Designing a minibinder against a cupin domain-containing protein

The surface this binder covers has several textures. At one end lie strands carrying aromatic, small nonpolar and charged side chains. Beside them run loops, some polar and some rich in proline, which lead to a helical stretch where methionine, alanine, leucine and valine sit among arginines. The target is a cupin domain-containing protein from Alphaproteobacteria, and the sequence used here may be just one domain of it.

Target sequence: MTDQPIVAANVDAIAMQPAPINPDWILEGTPVARVGDIVKSTDRTTNSAVWDCTAGTFNWHFGIDETVHILDGEVEVSAAGFGKRVLRAGDVALFRAGTTARWHVPVYVRKIAFCRHPLPWPMGVAARALSRVRSLSLRPSLGLHPAG

Starting binder sequence: GGPESEAAIAAMRAEVEELLDEIEELRVALLYRFVYEDYPYDYQYGPDDDDYEYMLGQIRQLIAEVYEALYALSLEELEGAYDEFRVVVAILR

Backbone model:
């Protein structure tokens, strides 16, 4: 079954579910996090979700590239080589796969996350080459069909 | 085409199919290494076993479609595919 060409949602209408933070990552407080999934790309290399969290401090170990757009509240983020910054409504930040960032939520924060689950670059090259060859079989013949 | 032309096409297709077999074998090891061995991740918010299996399944399906597509290709197109897939295999190794 093919995916619909457009998937649209209102972030306030998304059903939120508990998304406990790994307890080993929590440094302070008892942050309560929730997530509401929105959509995945057809190849599942990207997804988007609404997320919120109450007060606490934790280390987040990013296994994927995550672009965050803050909707409400604020969070102070820090990482090696970056320093500290407070992100508030309207701010956007990319958290790169393979890195760790410390998150300090003073009261509450809500965000949209756009996550990218990249294929390793060699597999991306392979996928494009495979697709090109497949597409050759769809190309019309240059020969003429005899009138019947 | 004559029988020699058909034989040449079949032979080149077989060469391309051998490269496809190698790509299939390499995809699992490479993806597993880059997803699970080279990057920290959190299963809760990152690729989980289902996402991993889906990604592998998508590549496997594309390879299967290419197998079928090869039967519609000219000798020249097969030779091009061979050249291209040789490079892909070298990159994957």
């Amino acid at each position: 079954m093919t995916d619909q060409p457009i998937v649209a949602a209102n972030v306030d209408a998304i059903a939120m579910q508990p998304a406990p933070i790994n307890p080993d990552w929590i440094l302070e407080g008892t942050p309560v996090a929730r997530v509401g999934d929105i959509v995945k790309s057809t190849d599942r290399t990207t997804n988007s979700a609404v997320w919120d969290c109450t007060a606490g401090t934790f280390n987040w170990h990013f296994g994927i590239d995550e672009t965050v757009h803050i909707l409400d509240g604020e969070v102070e983020v820090s990482a090696a080589g970056f320093g500290k910054r407070v992100l508030r409504a309207g701010d956007v930040a990319l958290f790169r796969a393979g890195t760790t960032a410390r998150w300090h939520v003073p009261v509450y924060v809500r965000k949209i996350a756009f996550c990218r689950h990249p294929l390793p670059w060699p597999m991306g090259v392979a996928a494009r080459a495979l697709s090109r060859v497949r597409s050759l079989s769809l190309r019309p013949s240059l020969g003429l069909h005899p009138a019947g | 085409g004559g029988p020699e032309s058909e034989a040449a096409i079949a032979a080149m297709r077989a060469e391309v199919e051998e490269l496809l077999d190698e790509i299939e074998e390499l995809r699992v090891a490479l993806l597993y290494r880059f997803v699970y061995e080279d990057y920290p991740y959190d299963y809760q918010y990152g690729p989980d076993d289902d996402d991993y299996e889906y990604m592998l399944g998508q590549i496997r399906q594309l390879i299967a479609e290419v197998y079928e597509a090869l039967y519609a290709l000219s000798l020249e197109e097969l030779e091009g595919a061979y050249d291209e897939f040789r490079v892909v295999v070298a990159i994957l190794r």

The binder has 93 residues and three helices. All three meet the target's helical stretch, roughly W121 to S137, while the long loop between the first two reaches toward the target's strands. Every structure and every effect on binding described here comes from computation, not from experiment.

Each variant is made from the best design so far, called the baseline, and is compared with it. Its mutations carry forward only if it becomes the new baseline.

1. Y39W+A81I enlarges two binder residues: Y39, in the long loop with no steady hold on the target, and A81, in helix 3 against target V133. Predicted binding is weaker, and the starting design remains the baseline. The variant cannot be placed on the target with confidence, so there are no contacts to explain the loss or show which mutation causes it.

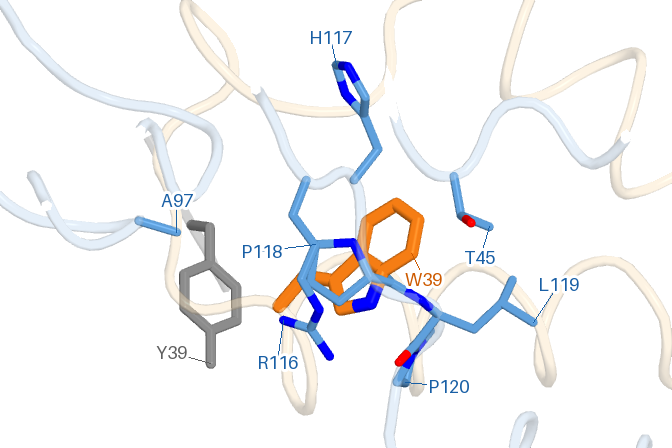
Y39W, with the variant laid onto the earlier pose near target T45, H117, P118 and P120; the old side chain is gray, the new one orange and the target's residues blue. Each close-up shows one of several predicted models, with close polar atoms joined by dashes; a bond that most other predictions lack is treated as absent in the text.

2. D42F+M55N changes a loop aspartate that grazes target W25 and W60, and a helix 2 methionine at the fringe of target D43, R44 and H117. The pair ranks worse and is dropped. Again no reliable bound arrangement emerges, leaving it unclear whether the added ring or the shorter, polar asparagine is responsible.

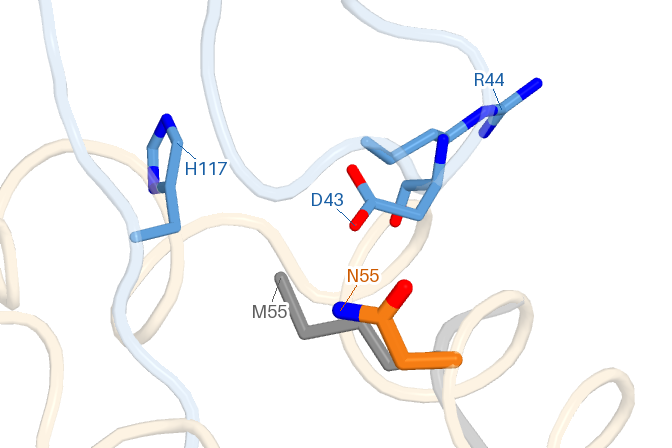
M55N, with the variant overlaid on the earlier pose beside target D43, R44 and H117.

3. L30Y puts an aromatic ring in helix 1, where leucine rests against target P122 and M123. Predicted binding is essentially unchanged, so leucine stays. The tyrosine keeps both contacts and reaches target P120, while binder L92 loses target P122. The position seems to have room for a ring without profiting from it.

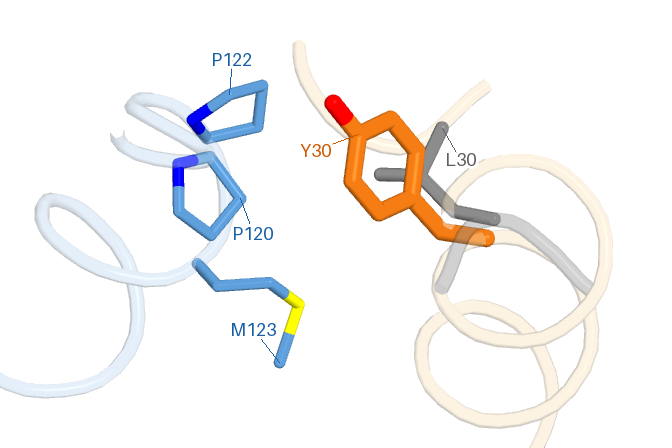
L30Y beside target P120, P122 and M123, with the old binder laid onto the new pose.

4. R27M replaces a helix 1 arginine that lies against target M123. Predicted affinity rises sharply, and this variant becomes the baseline. The methionine touches target M123, A126 and L130. Nearby, binder I23 gains target L130 and binder F34 gains target P118 and L119, though some contacts elsewhere lapse. This face of the target helix is nonpolar, so a flexible, uncharged side chain probably settles there without the cost of burying a charge.

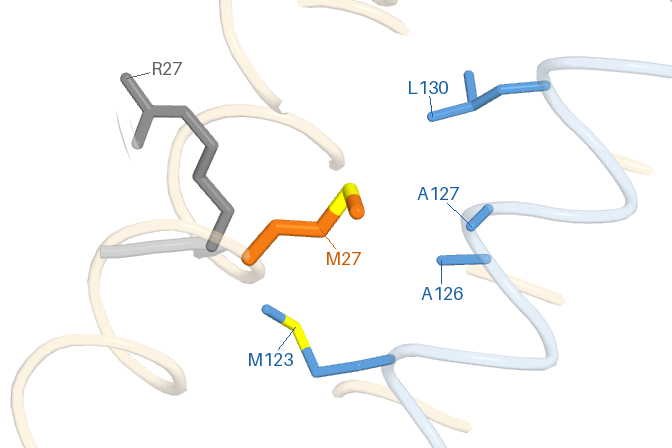
R27M among target M123, A126, A127 and L130, with the old binder laid onto the new pose.

5. G1S+L92A alters both ends of the binder. G1 has no lasting target contact, while L92, in helix 3, touches target P122 and A126. The result is a predicted gain, and both mutations join the baseline. S1 stays clear of the target and A92 only brushes target P122, but binder Y39 now meets target P118 and hydrogen-bonds to its backbone. Trimming the leucine may let the binder reseat itself, although neither mutation is tested alone.

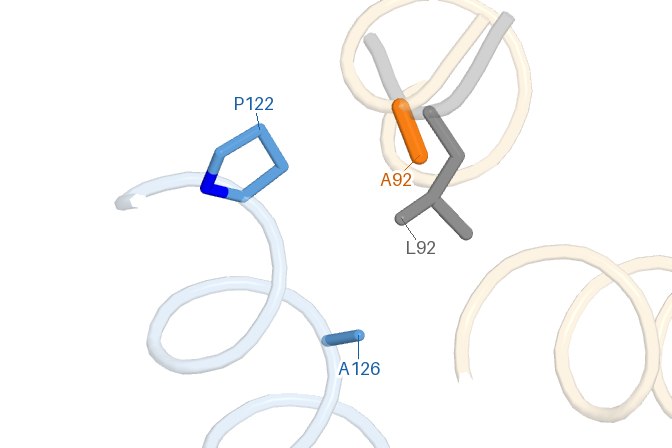
L92A next to target P122 and A126.

6. M55A+F85L shrinks two hydrophobic side chains. Binder M55 lies against target R44 and L119, and binder F85, in helix 3, covers target A129, L130 and V133. Predicted binding is much weaker, and the baseline stands. A55 no longer reaches the target, and L85 keeps target A129 and V133 but misses L130. Lost packing is the likely cause, and either site could contribute.

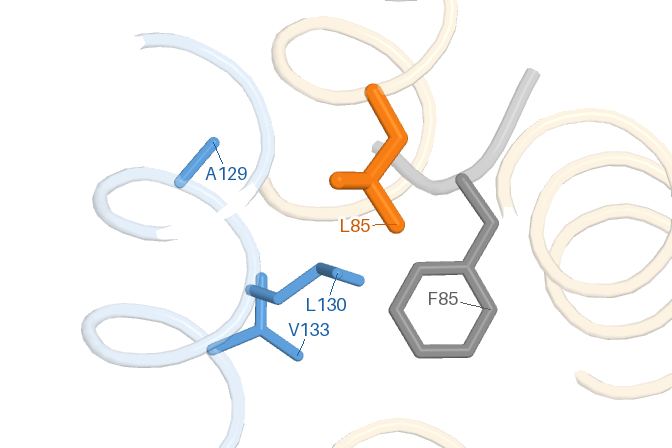
F85L facing target A129, L130 and V133.

7. D38E lengthens an acidic residue at the end of helix 1 that only skims target P120. The mutation is predicted to diminish binding and is not kept. The glutamate finds no steady partner, and in the adjoining binder loop, Q44 loses its hydrogen bond to target A19 while Y45 loses those to target N47 and K111. Even a conservative swap may disturb how a neighboring loop sits.

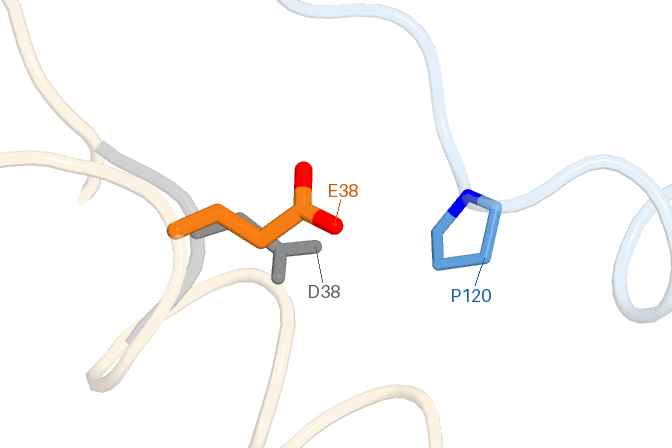
D38E near target P120.

8. Y39F removes the hydroxyl from a loop tyrosine that touches target I64, H117 and P118 and hydrogen-bonds to the P118 backbone. Predicted affinity falls, so tyrosine stays. Of those partners, phenylalanine retains only I64, and binder Q44 also loses its hydrogen bond to target W51. The hydroxyl probably pins the ring against the target loop.

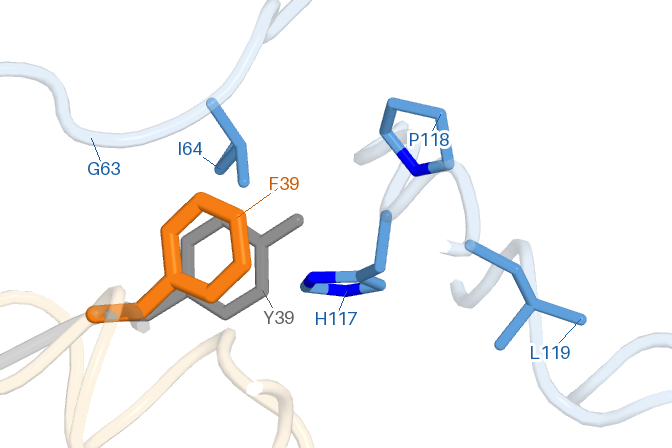
Y39F with target I64, H117 and P118.

9. Y45L changes the loop tyrosine lying across the target's strands. It contacts target V35, A49, W51, E66, A113 and C115, hydrogen-bonds to K111, and bonds through its backbone to N47. This variant ranks worse and is set aside. Leucine touches only target V35 and C115, and its backbone bonds to target H117 instead. Hydrophobicity alone appears insufficient at a site suited to a broad ring with a polar tip.

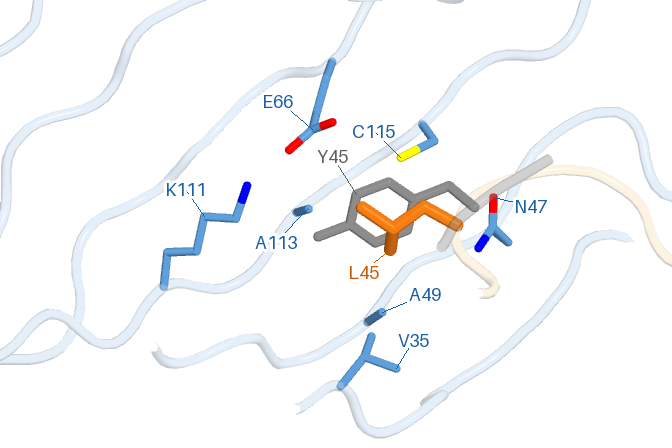
Y45L among target V35, A49, E66, K111, A113 and C115.

10. Y39Q+Y45Q replaces both of those tyrosines, the first held against target I64, H117 and P118 and the second spread over the strands. A large predicted loss follows, and neither mutation is kept. Q39 has no stable target contact, while Q45 manages only target C115 and a backbone hydrogen bond to target H117. Binder Q44 also lets go of target A19, W51 and W60. Glutamine can hydrogen-bond, but it presumably lacks the flat surface that seats this loop.

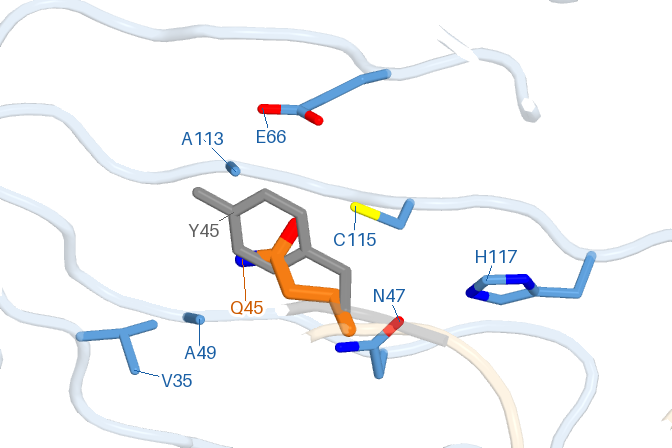
Y45Q with target V35, N47, C115 and H117.

11. R33F+I59Y adds rings at R33, a helix 1 residue without a steady target partner, and I59, a helix 2 residue just within reach of target M123. Predicted binding is weaker, leaving the baseline as it is. F33 meets target P120 and Y59 meets target M123, but binder Y39 loses its grip on target I64 and P118, including the hydrogen bond. The new contacts may come at the expense of more valuable ones.

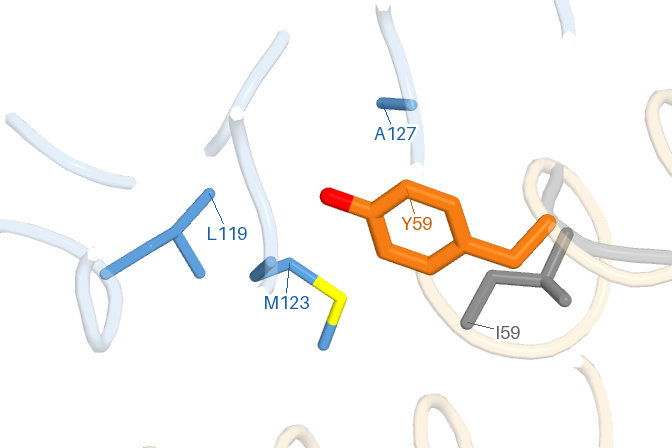
I59Y near target L119, M123 and A127.

12. L62K introduces a charge in helix 2, where leucine contacts target L130 and R134. The variant ranks about level with the baseline and is not adopted. Lysine still touches target L130, gives up R134 and forms a hydrogen bond with S131. Its carbon chain plausibly stands in for leucine while its charged tip finds a polar partner.

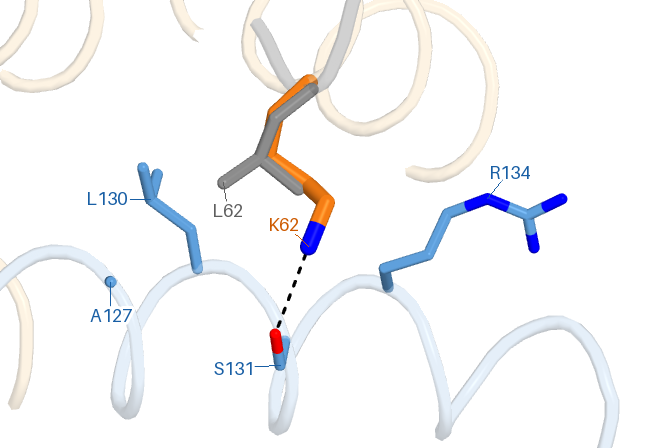
L62K beside target L130, S131 and R134.

13. M27E+L73K places charges at two nonpolar contacts. Binder M27 sits against target A126, A127 and L130, and binder L73, in the loop before helix 3, touches target L136. Predicted affinity falls steeply, and the pair is discarded. The modelled complex is too uncertain to read contacts from. A penalty for charge at binder position 27 would fit the earlier result with arginine, but L73K could also be to blame.

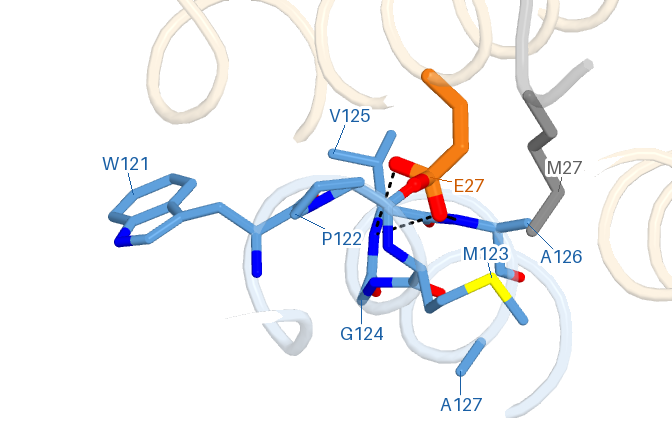
M27E with target M123, A126 and A127.

14. G46Q+Y54V changes a loop glycine in glancing contact with target H117 and a helix 2 tyrosine that leans on target R44. This combination ranks far worse and goes no further. Both new residues keep the same partners, so the local contacts explain little. Farther off, binder Y39 and Q44 lose their hydrogen bonds to the backbone of target P118 and A19, respectively. The loop may need glycine's flexibility, or valine may cover the arginine less well.

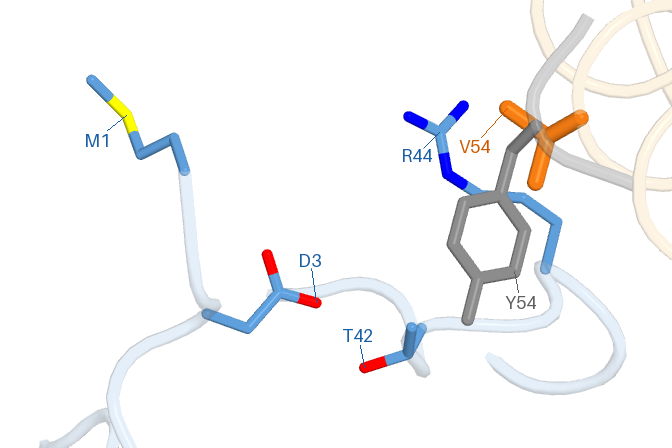
Y54V near target T42 and R44.

15. L70A shortens a helix 2 leucine that makes only marginal contact with target V133. There is no clear predicted gain or loss, and the baseline keeps leucine. Alanine makes no steady contact, and binder A72 slips off target S137. This edge of the interface seems to contribute little.

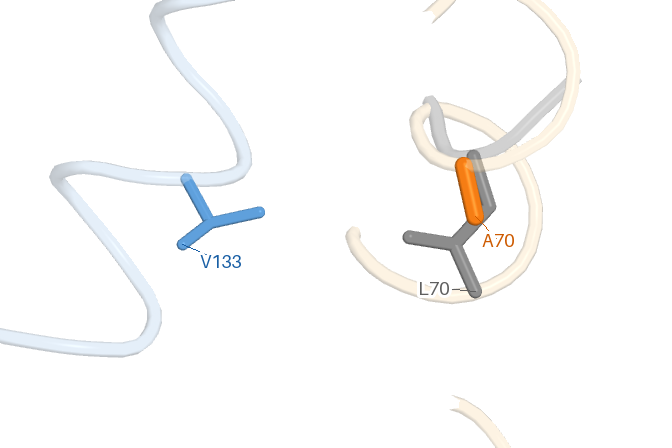
L70A near target V133.

16. I23Y+F34W enlarges two helix 1 residues. I23 touches target L130, and F34 lies along the target loop from H117 to P120. Together they are predicted to boost binding, and the variant becomes the baseline. Y23 contacts target A126 and L130 and hydrogen-bonds to the A126 backbone. W34 spans target R44, T45, H117, L119 and P120, with hydrogen bonds to the backbone of H117 and P118. Broader packing and added polar bonds are plausible reasons, but the credit cannot be divided between the mutations.

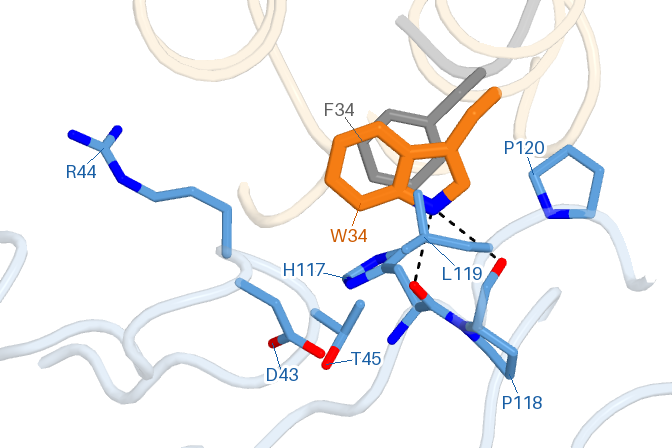
F34W among target R44, T45 and H117 through P120.

17. Y23F removes the hydroxyl from the new tyrosine, which touches target A126 and L130 and bonds to the A126 backbone. Predicted binding holds about steady, so the baseline retains tyrosine. Phenylalanine keeps both packing contacts without the hydrogen bond. That bond apparently adds little, in contrast to the one lost by the same substitution at binder position 39.

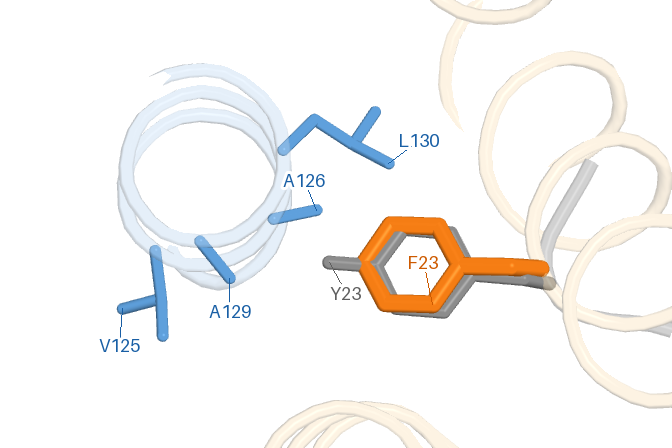
Y23F beside target V125, A126, A129 and L130.

The best design overall is variant 16, which carries G1S+I23Y+R27M+F34W+L92A. Its predicted binding is far stronger than that of the starting design, and its interface is modelled with confidence.

Final binder sequence: SGPESEAAIAAMRAEVEELLDEYEELMVALLYRWVYEDYPYDYQYGPDDDDYEYMLGQIRQLIAEVYEALYALSLEELEGAYDEFRVVVAIAR

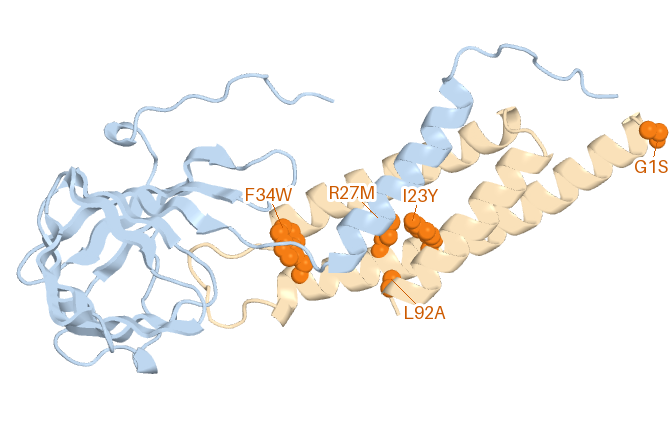
The whole final complex, with the target pale blue, the binder pale orange and the side chains that differ from the start shown as orange spheres.

What does this target want from a binder? Along its helical face, from M123 to V133, the predictions favor nonpolar cover. The clearest case is methionine in place of arginine at binder position 27. Rings at binder positions 23 and 85 flank target L130, though the evidence for ring over aliphatic chain comes from paired mutations, and tyrosine and phenylalanine serve about equally at 23.

Against the target's loops and strands, the predictions favor aromatic side chains that can also hydrogen-bond: binder Y39 at the backbone of target P118, binder Y45 across the strands near target K111, and probably binder W34 between the target's loops. Salt bridges from binder D51, E65 and E84 to the target's lysine and arginines appear in both the starting and final models, but no variant tests their worth.

Binder positions 30, 62 and 70 tolerate the substitutions tried. The predictions argue against charge at binder position 27, replacing Y39 or Y45, lengthening D38, shrinking M55 and F85 together, or combining G46Q with Y54V. Many of the predicted losses coincide with broken hydrogen bonds in the binder's long loop, so a new contact elsewhere looks most promising when it leaves that loop seated.